# Mutating a nanobody against a Colwelliaceae DUF3718 protein

The target is a DUF3718 domain-containing protein from Colwelliaceae, possibly just one domain of it.

Target sequence: MKVTYYIVFFVFTYTLLPTPSYAFNISKNICEYIAADDKKRLRKLLKQNRLKLRKLFTHISCNADNMLIFAAKRKTNKVGELLVKKLPKEVLKEHLAETESLSPEIATLIKERIK

Starting nanobody (VHH): QVQLQESGGGLVQAGGSLRLSCAASGRTLSDMSVGWFRQAPGTEREFVAAIIWPFGLTYYADSVKGRFTISIDKAKNTVYLQMNSLKPEDTAVYYCAAVSLSRGRGGAEYWGQGTQVTVSS

The predicted pose of the binder on its target:
């Protein structure tokens, strides 16, 4: 008696939903995505959790820096551009001088936004 | 510094309920992510539930969804875990943990001492 085995391999495409333990460390993950200039994962995290960068900015620091200064120090231009697009103009104005000393590229984007 | 103290553990029959409390002293939890973790003997610590306090966002492990509820009492600076429909496999030491959102990289994790939950069949 021969039993023919059909093994069906499902290619499990991970739905990019955060794992539950990931949610506990959400601020750590946000800072890691900024440090890696990973705009795609940062956008996905924001969308999945219904979070806005404006709200996060008032609560999250990375190595004692706010997200904008942290991106400027690390010269992470993709995430820097996203921050400049989404943060209030008053926040951008407040941080322009410090940002300019750290990243001329991000500071240029701020100047263009606040004109 | 934050000091976390769990309470509310104990022995309960399968199908029963317990409410765990995580009271914080030293500073408010209002700028923190607070979570519950558990560890049974011979296993790795596993995530149970979390609340991101400023946003009111809650998250649960698949094994506890629909049975457990995490909540906050701002006046008492306390996080609760309501555990309903308890099963023997929920038996573990439950730990409360907190991390500051304002120190998202390089910030310390604060841990309680744990409270034993035992679910008899």
């Amino acid at each position: 008696m021969k039993v023919t085995y059909y093994i069906v391999f499902f290619v499990f495409t991970y739905t990019l939903l955060p794992t539950p333990s990931y949610a506990f460390n959400i601020s750590k993950n946000i800072c890691e995505y900024i440090a890696a200039d990973d705009k795609k994962r940062l956008r996905k995290l924001l969308k999945q959790n219904r979070l806005k960068l404006r709200k996060l900015f008032t609560h999250i620091s990375c190595n004692a820096d706010n997200m904008l200064i942290f991106a400027a120090k690390r010269k992470t231009n993709k995430v820097g551009e996203l921050l400049v697009k989404k943060l209030p103009k008053e926040v951008l104005k407040e941080h322009l001088a410090e940002t300019e000393s750290l990243s001329p590229e991000i500071a240029t984007l701020i100047k263009e936004r606040i004109k | 510094q934050v000091q976390l103290q769990e309470s509310g553990g104990g022995l309960v029959q399968a199908g029963g309920s317990l409410r765990l409390s995580c009271a914080a002293s030293g500073r408010t939890l209002s700028d923190m992510s607070v979570g519950w973790f558990r560890q049974a003997p011979g296993t790795e610590r596993e995530f149970v539930a979390a609340i991101i306090w400023p946003f009111g966002l809650t998250y649960y492990a698949d094994s506890v969804k629909g049975r457990f509820t995490i909540s906050i009492d701002k006046a008492k600076n306390t996080v609760y875990l309501q555990m309903n429909s308890l099963k023997p496999e929920d038996t573990a030491v439950y730990y409360c943990a907190a991390v500051s959102l304002s120190r998202g990289r390089g910030g310390a994790e604060y841990w309680g001492q744990g409270t034993q939950v035992t679910v008899s069949s």

Numbering is sequential along each chain and follows no antibody scheme. The site spans helices and loops. At the start, target F24 sits among binder S33, F37, A50, A97 and V99, CDR2 lies against target residues from N49 to H59, and CDR3 runs along target H59 to S61. All structures and binding outcomes here are computed predictions, with no measurements behind them.

## P54→N and L57→M

As a result of P54→N and L57→M, predicted affinity drops sharply. In the starting CDR2, P54 rests on target H59, and L57 on target N49 and L51. The variant cannot be placed reliably. Losing proline's rigidity may unsettle the loop, but neither mutation is tested alone.

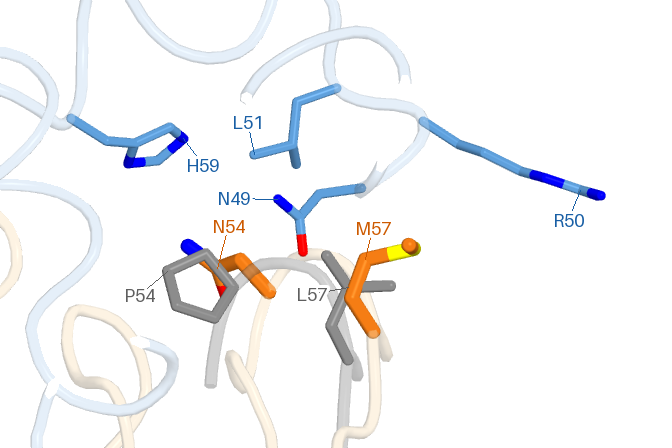
P54→N and L57→M near target N49, L51 and H59, with old side chains gray, new ones orange and target residues blue. Only one of the repeated predictions is pictured each time, with dashes for its possible hydrogen bonds; only those that persist from model to model count as bonds in the text.

## Y59→A and L101→Q

Against the starting design, Y59→A with L101→Q is predicted to bind far more weakly. Binder Y59 touches target A23 and hydrogen-bonds to N49, while binder L101 meets target H59 and I60. No dependable complex emerges, plausibly because both positions give up hydrophobic surface.

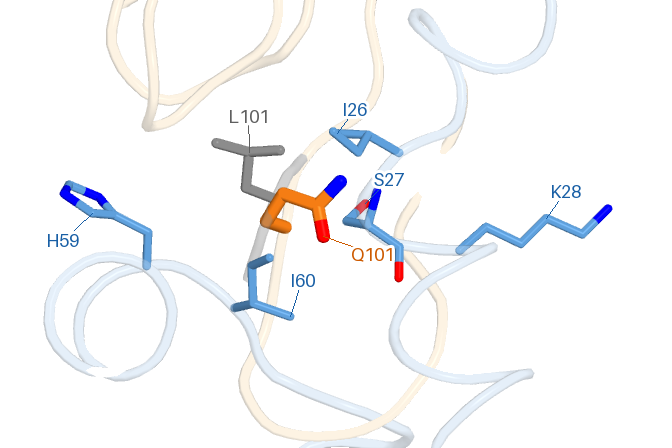
L101→Q, overlaid on the earlier pose, near target H59 and I60.

## S33→R and S102→F

The computed binding outcome for S33→R with S102→F is a large loss. Binder S33 hydrogen-bonds to target F24's backbone, and binder S102's backbone bonds to target H59 and S61. Bulkier residues may crowd these close approaches, though the variant's placement is uncertain.

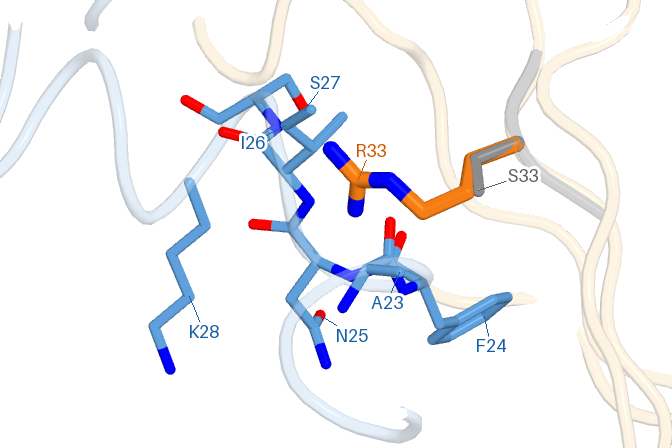
S33→R, overlaid on the earlier pose, near target A23 to K28.

## F55→L and R103→V

F55→L with R103→V is expected to improve binding greatly, and both are carried forward. Binder R103 only grazes target S61, whereas valine nestles against target S27, K28 and C31 and forms backbone hydrogen bonds with S61 and N63. Leucine loosens phenylalanine's contacts with target L51, K55, L56 and H59. Valine's preference for extended backbones may help the pairing, but the two contributions cannot be separated.

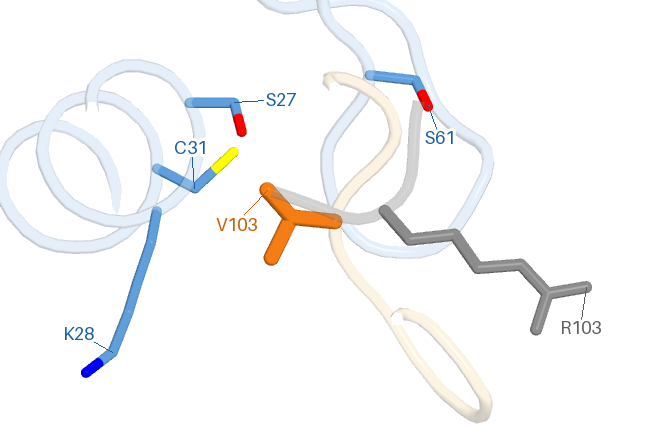
R103→V near target S27, K28, C31 and S61, with the old binder overlaid on the new pose.

## G35→L and V99→F

G35→L with V99→F renders the binder far less potent in predicted binding. Binder G35 brushes target F24, and binder V99 presses against it. The variant has no reliable placement, and enlarging both residues probably takes space that the ring needs.

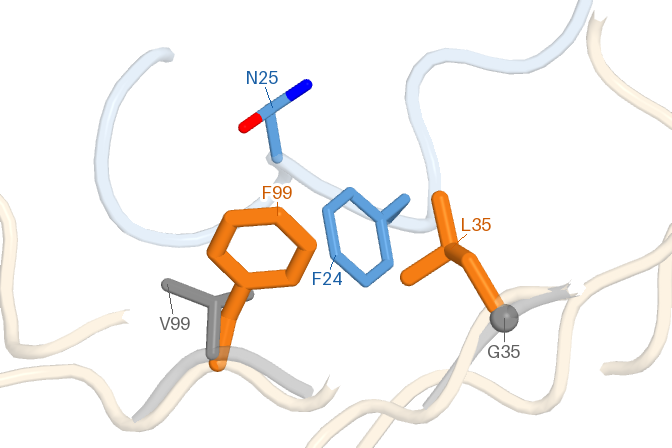
G35→L and V99→F, overlaid on the earlier pose, near target F24 and N25.

## S33→I

As a result of S33→I in CDR1, predicted affinity increases, and the mutation is kept. Isoleucine gives up serine's hydrogen bonds to the backbone of target A23 and F24 but still contacts F24, which binder F47 now also reaches. Nonpolar enclosure of this ring appears to be worth more than those bonds.

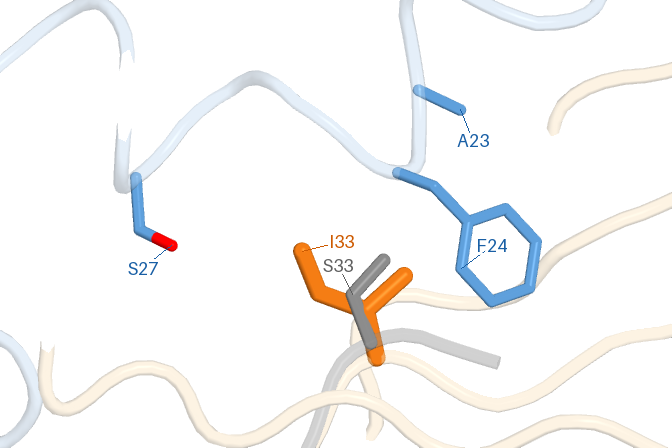
S33→I beside target A23, F24 and S27.

## L55→Y

Against the best design so far, L55→Y is modelled as far weaker. Leucine leans on target K55, while tyrosine also reaches target L51 and L56 and hydrogen-bonds to the backbone of K52 and L56. These richer contacts do not explain the loss.

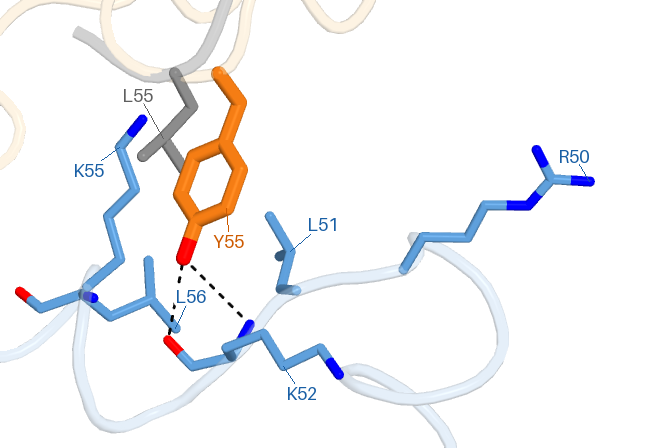
L55→Y among target L51, K52, K55 and L56.

## A50→V and V103→K

The predicted binding outcome for A50→V with V103→K is a heavy loss. Binder A50 borders target F24, and binder V103 fits against target S27, K28 and C31. The new contacts are uncertain, but valine could crowd target F24, and lysine could be repelled by target K28.

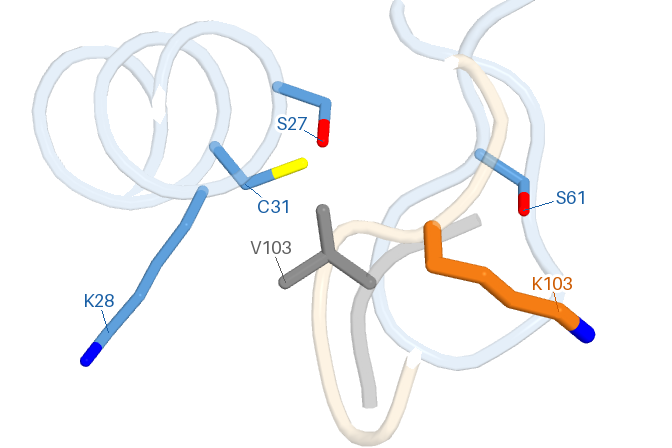
V103→K near target S27, K28, C31 and S61.

## P54→R and G104→E

P54→R with G104→E is expected to weaken binding severely. Binder P54 lies against target H59, and binder G104 skims target N63. No trustworthy complex results, perhaps because long, charged replacements for proline and glycine reshape the loops.

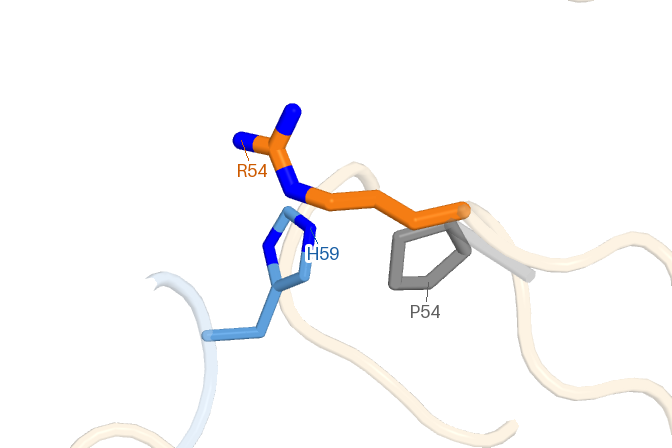
P54→R, overlaid on the earlier pose, beside target H59.

## R105→K

R105→K leaves the binder about as potent in predicted binding, so arginine stays. Both residues touch target N63 and A64 and hydrogen-bond to N63 through their backbone, which suggests that either long, basic side chain serves.

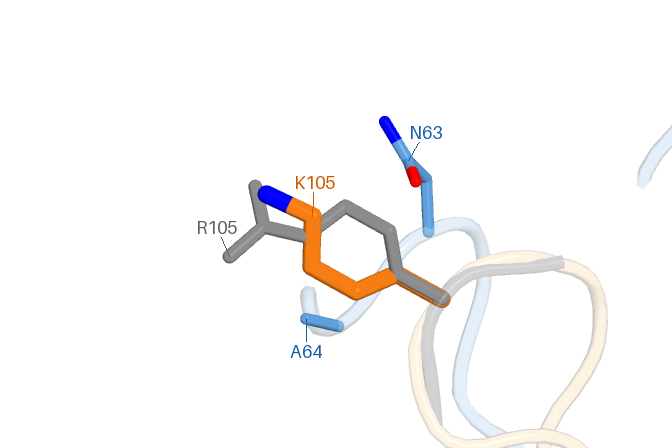
R105→K beside target N63 and A64.

## S102→R and G104→S

As a result of S102→R and G104→S, computed affinity increases, and both are kept. Binder S102 hydrogen-bonds to target S61, whereas arginine lies along target H59 and bonds to the backbone of T58 and H59. Its reach and hydrogen-bond donors may suit this helix end, though its effect is not isolated. Binder S104, like glycine, hardly meets target N63. Elsewhere, binder L101 gains a backbone bond with target S61, while binder R105 loses its packing against target N63 and A64.

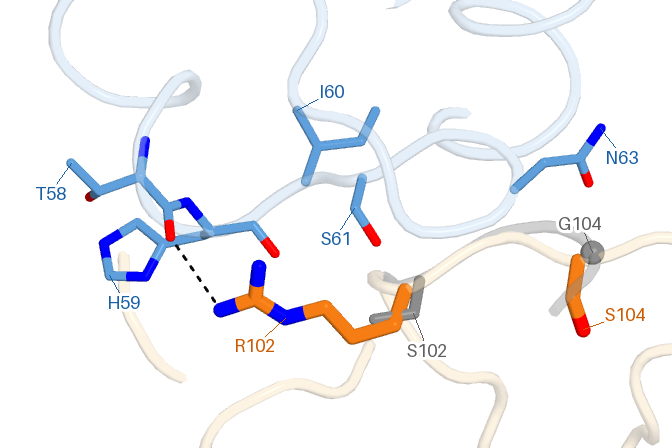
S102→R and G104→S along target T58, H59, S61 and N63.

## L101→D and R105→L

Compared with the best design so far, L101→D with R105→L is predicted to be much weaker. Binder L101 covers target H59 and I60, and binder R105's backbone bonds to target N63. The variant cannot be positioned with confidence. Burying aspartate's charge in a nonpolar contact is a plausible cause.

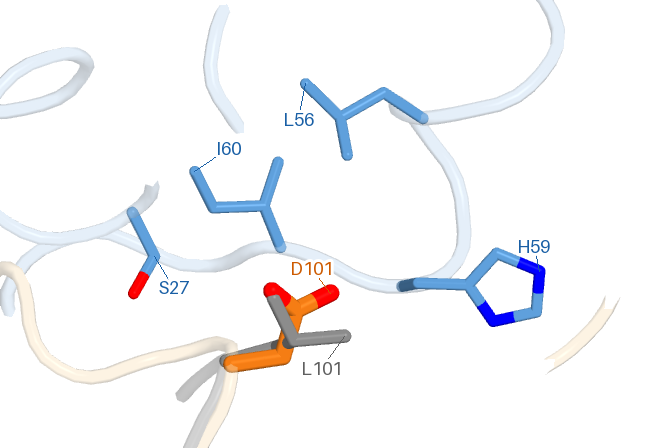
L101→D, overlaid on the earlier pose, near target L56, H59 and I60.

## I33→A and V103→I

The modelled binding outcome for I33→A with V103→I is a large loss. Alanine still touches target F24 but offers less surface. Isoleucine keeps valine's backbone pairing and extends it to target A64, yet loses target C31. Thinner cover of the ring or a poorer fit at binder position 103 could be responsible.

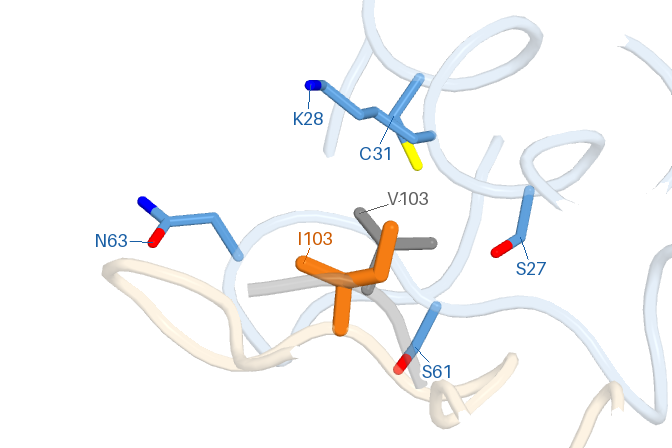
V103→I near target S27, K28, C31, S61 and N63.

## V99→I and R102→P

V99→I with R102→P is expected to weaken binding greatly. Binder V99 flanks target F24, and binder R102 bonds to target T58 and H59. The new arrangement is unresolved, but proline cannot donate those hydrogen bonds and may bend CDR3 away from the target.

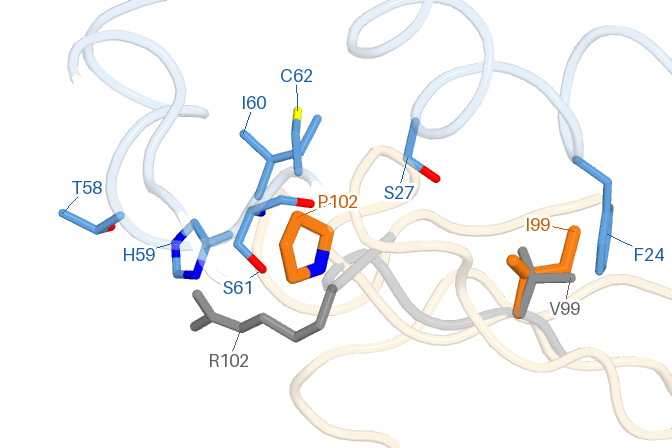
V99→I and R102→P, overlaid on the earlier pose, near target F24, T58 and H59.

## V99→L and S104→V

V99→L with S104→V makes little difference to predicted binding, and neither is kept. Leucine retains target F24 and adds K28, while binder position 104 stays marginal to target N63. Binder E109 gains a salt bridge with target K28 and binder L55 loses its packing against target K55, changes that may offset each other.

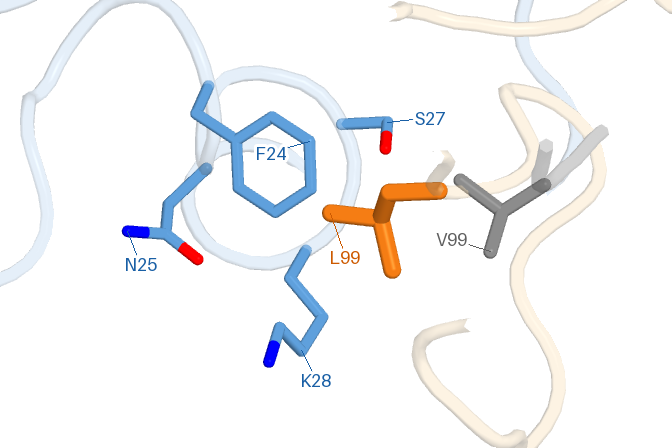
V99→L beside target F24 and K28.

## I52→L and L55→M

As a result of I52→L and L55→M, predicted affinity decreases, and neither is kept. Binder position 52 loses a faint contact with target I26, while methionine keeps target K55 and adds L56. The contacts offer no clear reason for the decline.

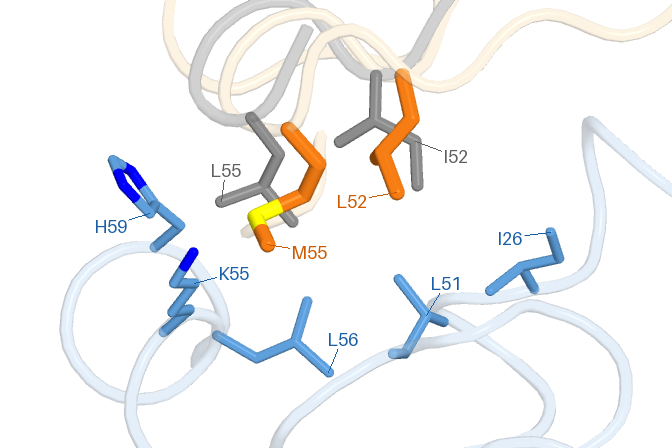
I52→L and L55→M near target I26, L51, K55 and L56.

## The best design and what the target favors

The best design carries S33→I, F55→L, S102→R, R103→V and G104→S. It is predicted to bind far better than the start, with a confidently modelled interface.

Final sequence: QVQLQESGGGLVQAGGSLRLSCAASGRTLSDMIVGWFRQAPGTEREFVAAIIWPLGLTYYADSVKGRFTISIDKAKNTVYLQMNSLKPEDTAVYYCAAVSLRVSRGGAEYWGQGTQVTVSS

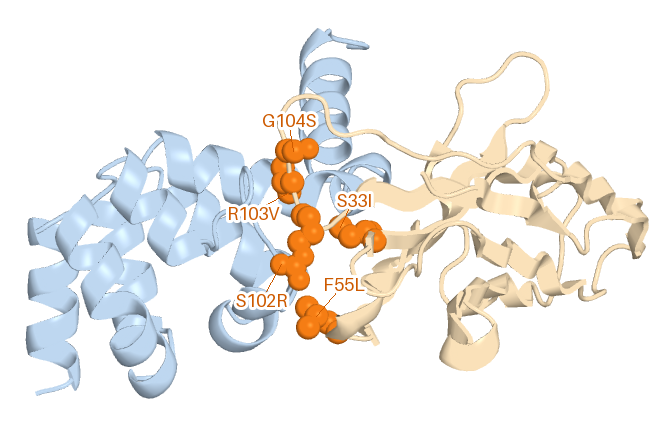
The final complex, with the target pale blue, the binder pale orange and mutated side chains as orange spheres.

The predictions favor a nonpolar pocket for target F24, built from binder I33, F37, A97 and V99. Isoleucine at 33 is the one gain traced to a single mutation. Leucine appears tolerable at 99, but variants with R33, A33, V50, or L35 plus F99 fare poorly, all as paired mutations.

They also favor a CDR3 backbone paired with target S61 and N63. On the binder, this goes with hydrophobic leucine at 101, a long hydrogen-bond donor at 102 and compact valine at 103. Positions 104 and 105 seem more permissive. Charge at 101 or 103 and proline at 102 are best avoided, again on evidence from pairs.

In CDR2, the predictions favor keeping proline at 54 against target H59, tyrosine at 59 against target A23, I26 and N49, and leucine at 55 against target K55. Tyrosine at binder position 55 is best avoided despite its extra contacts.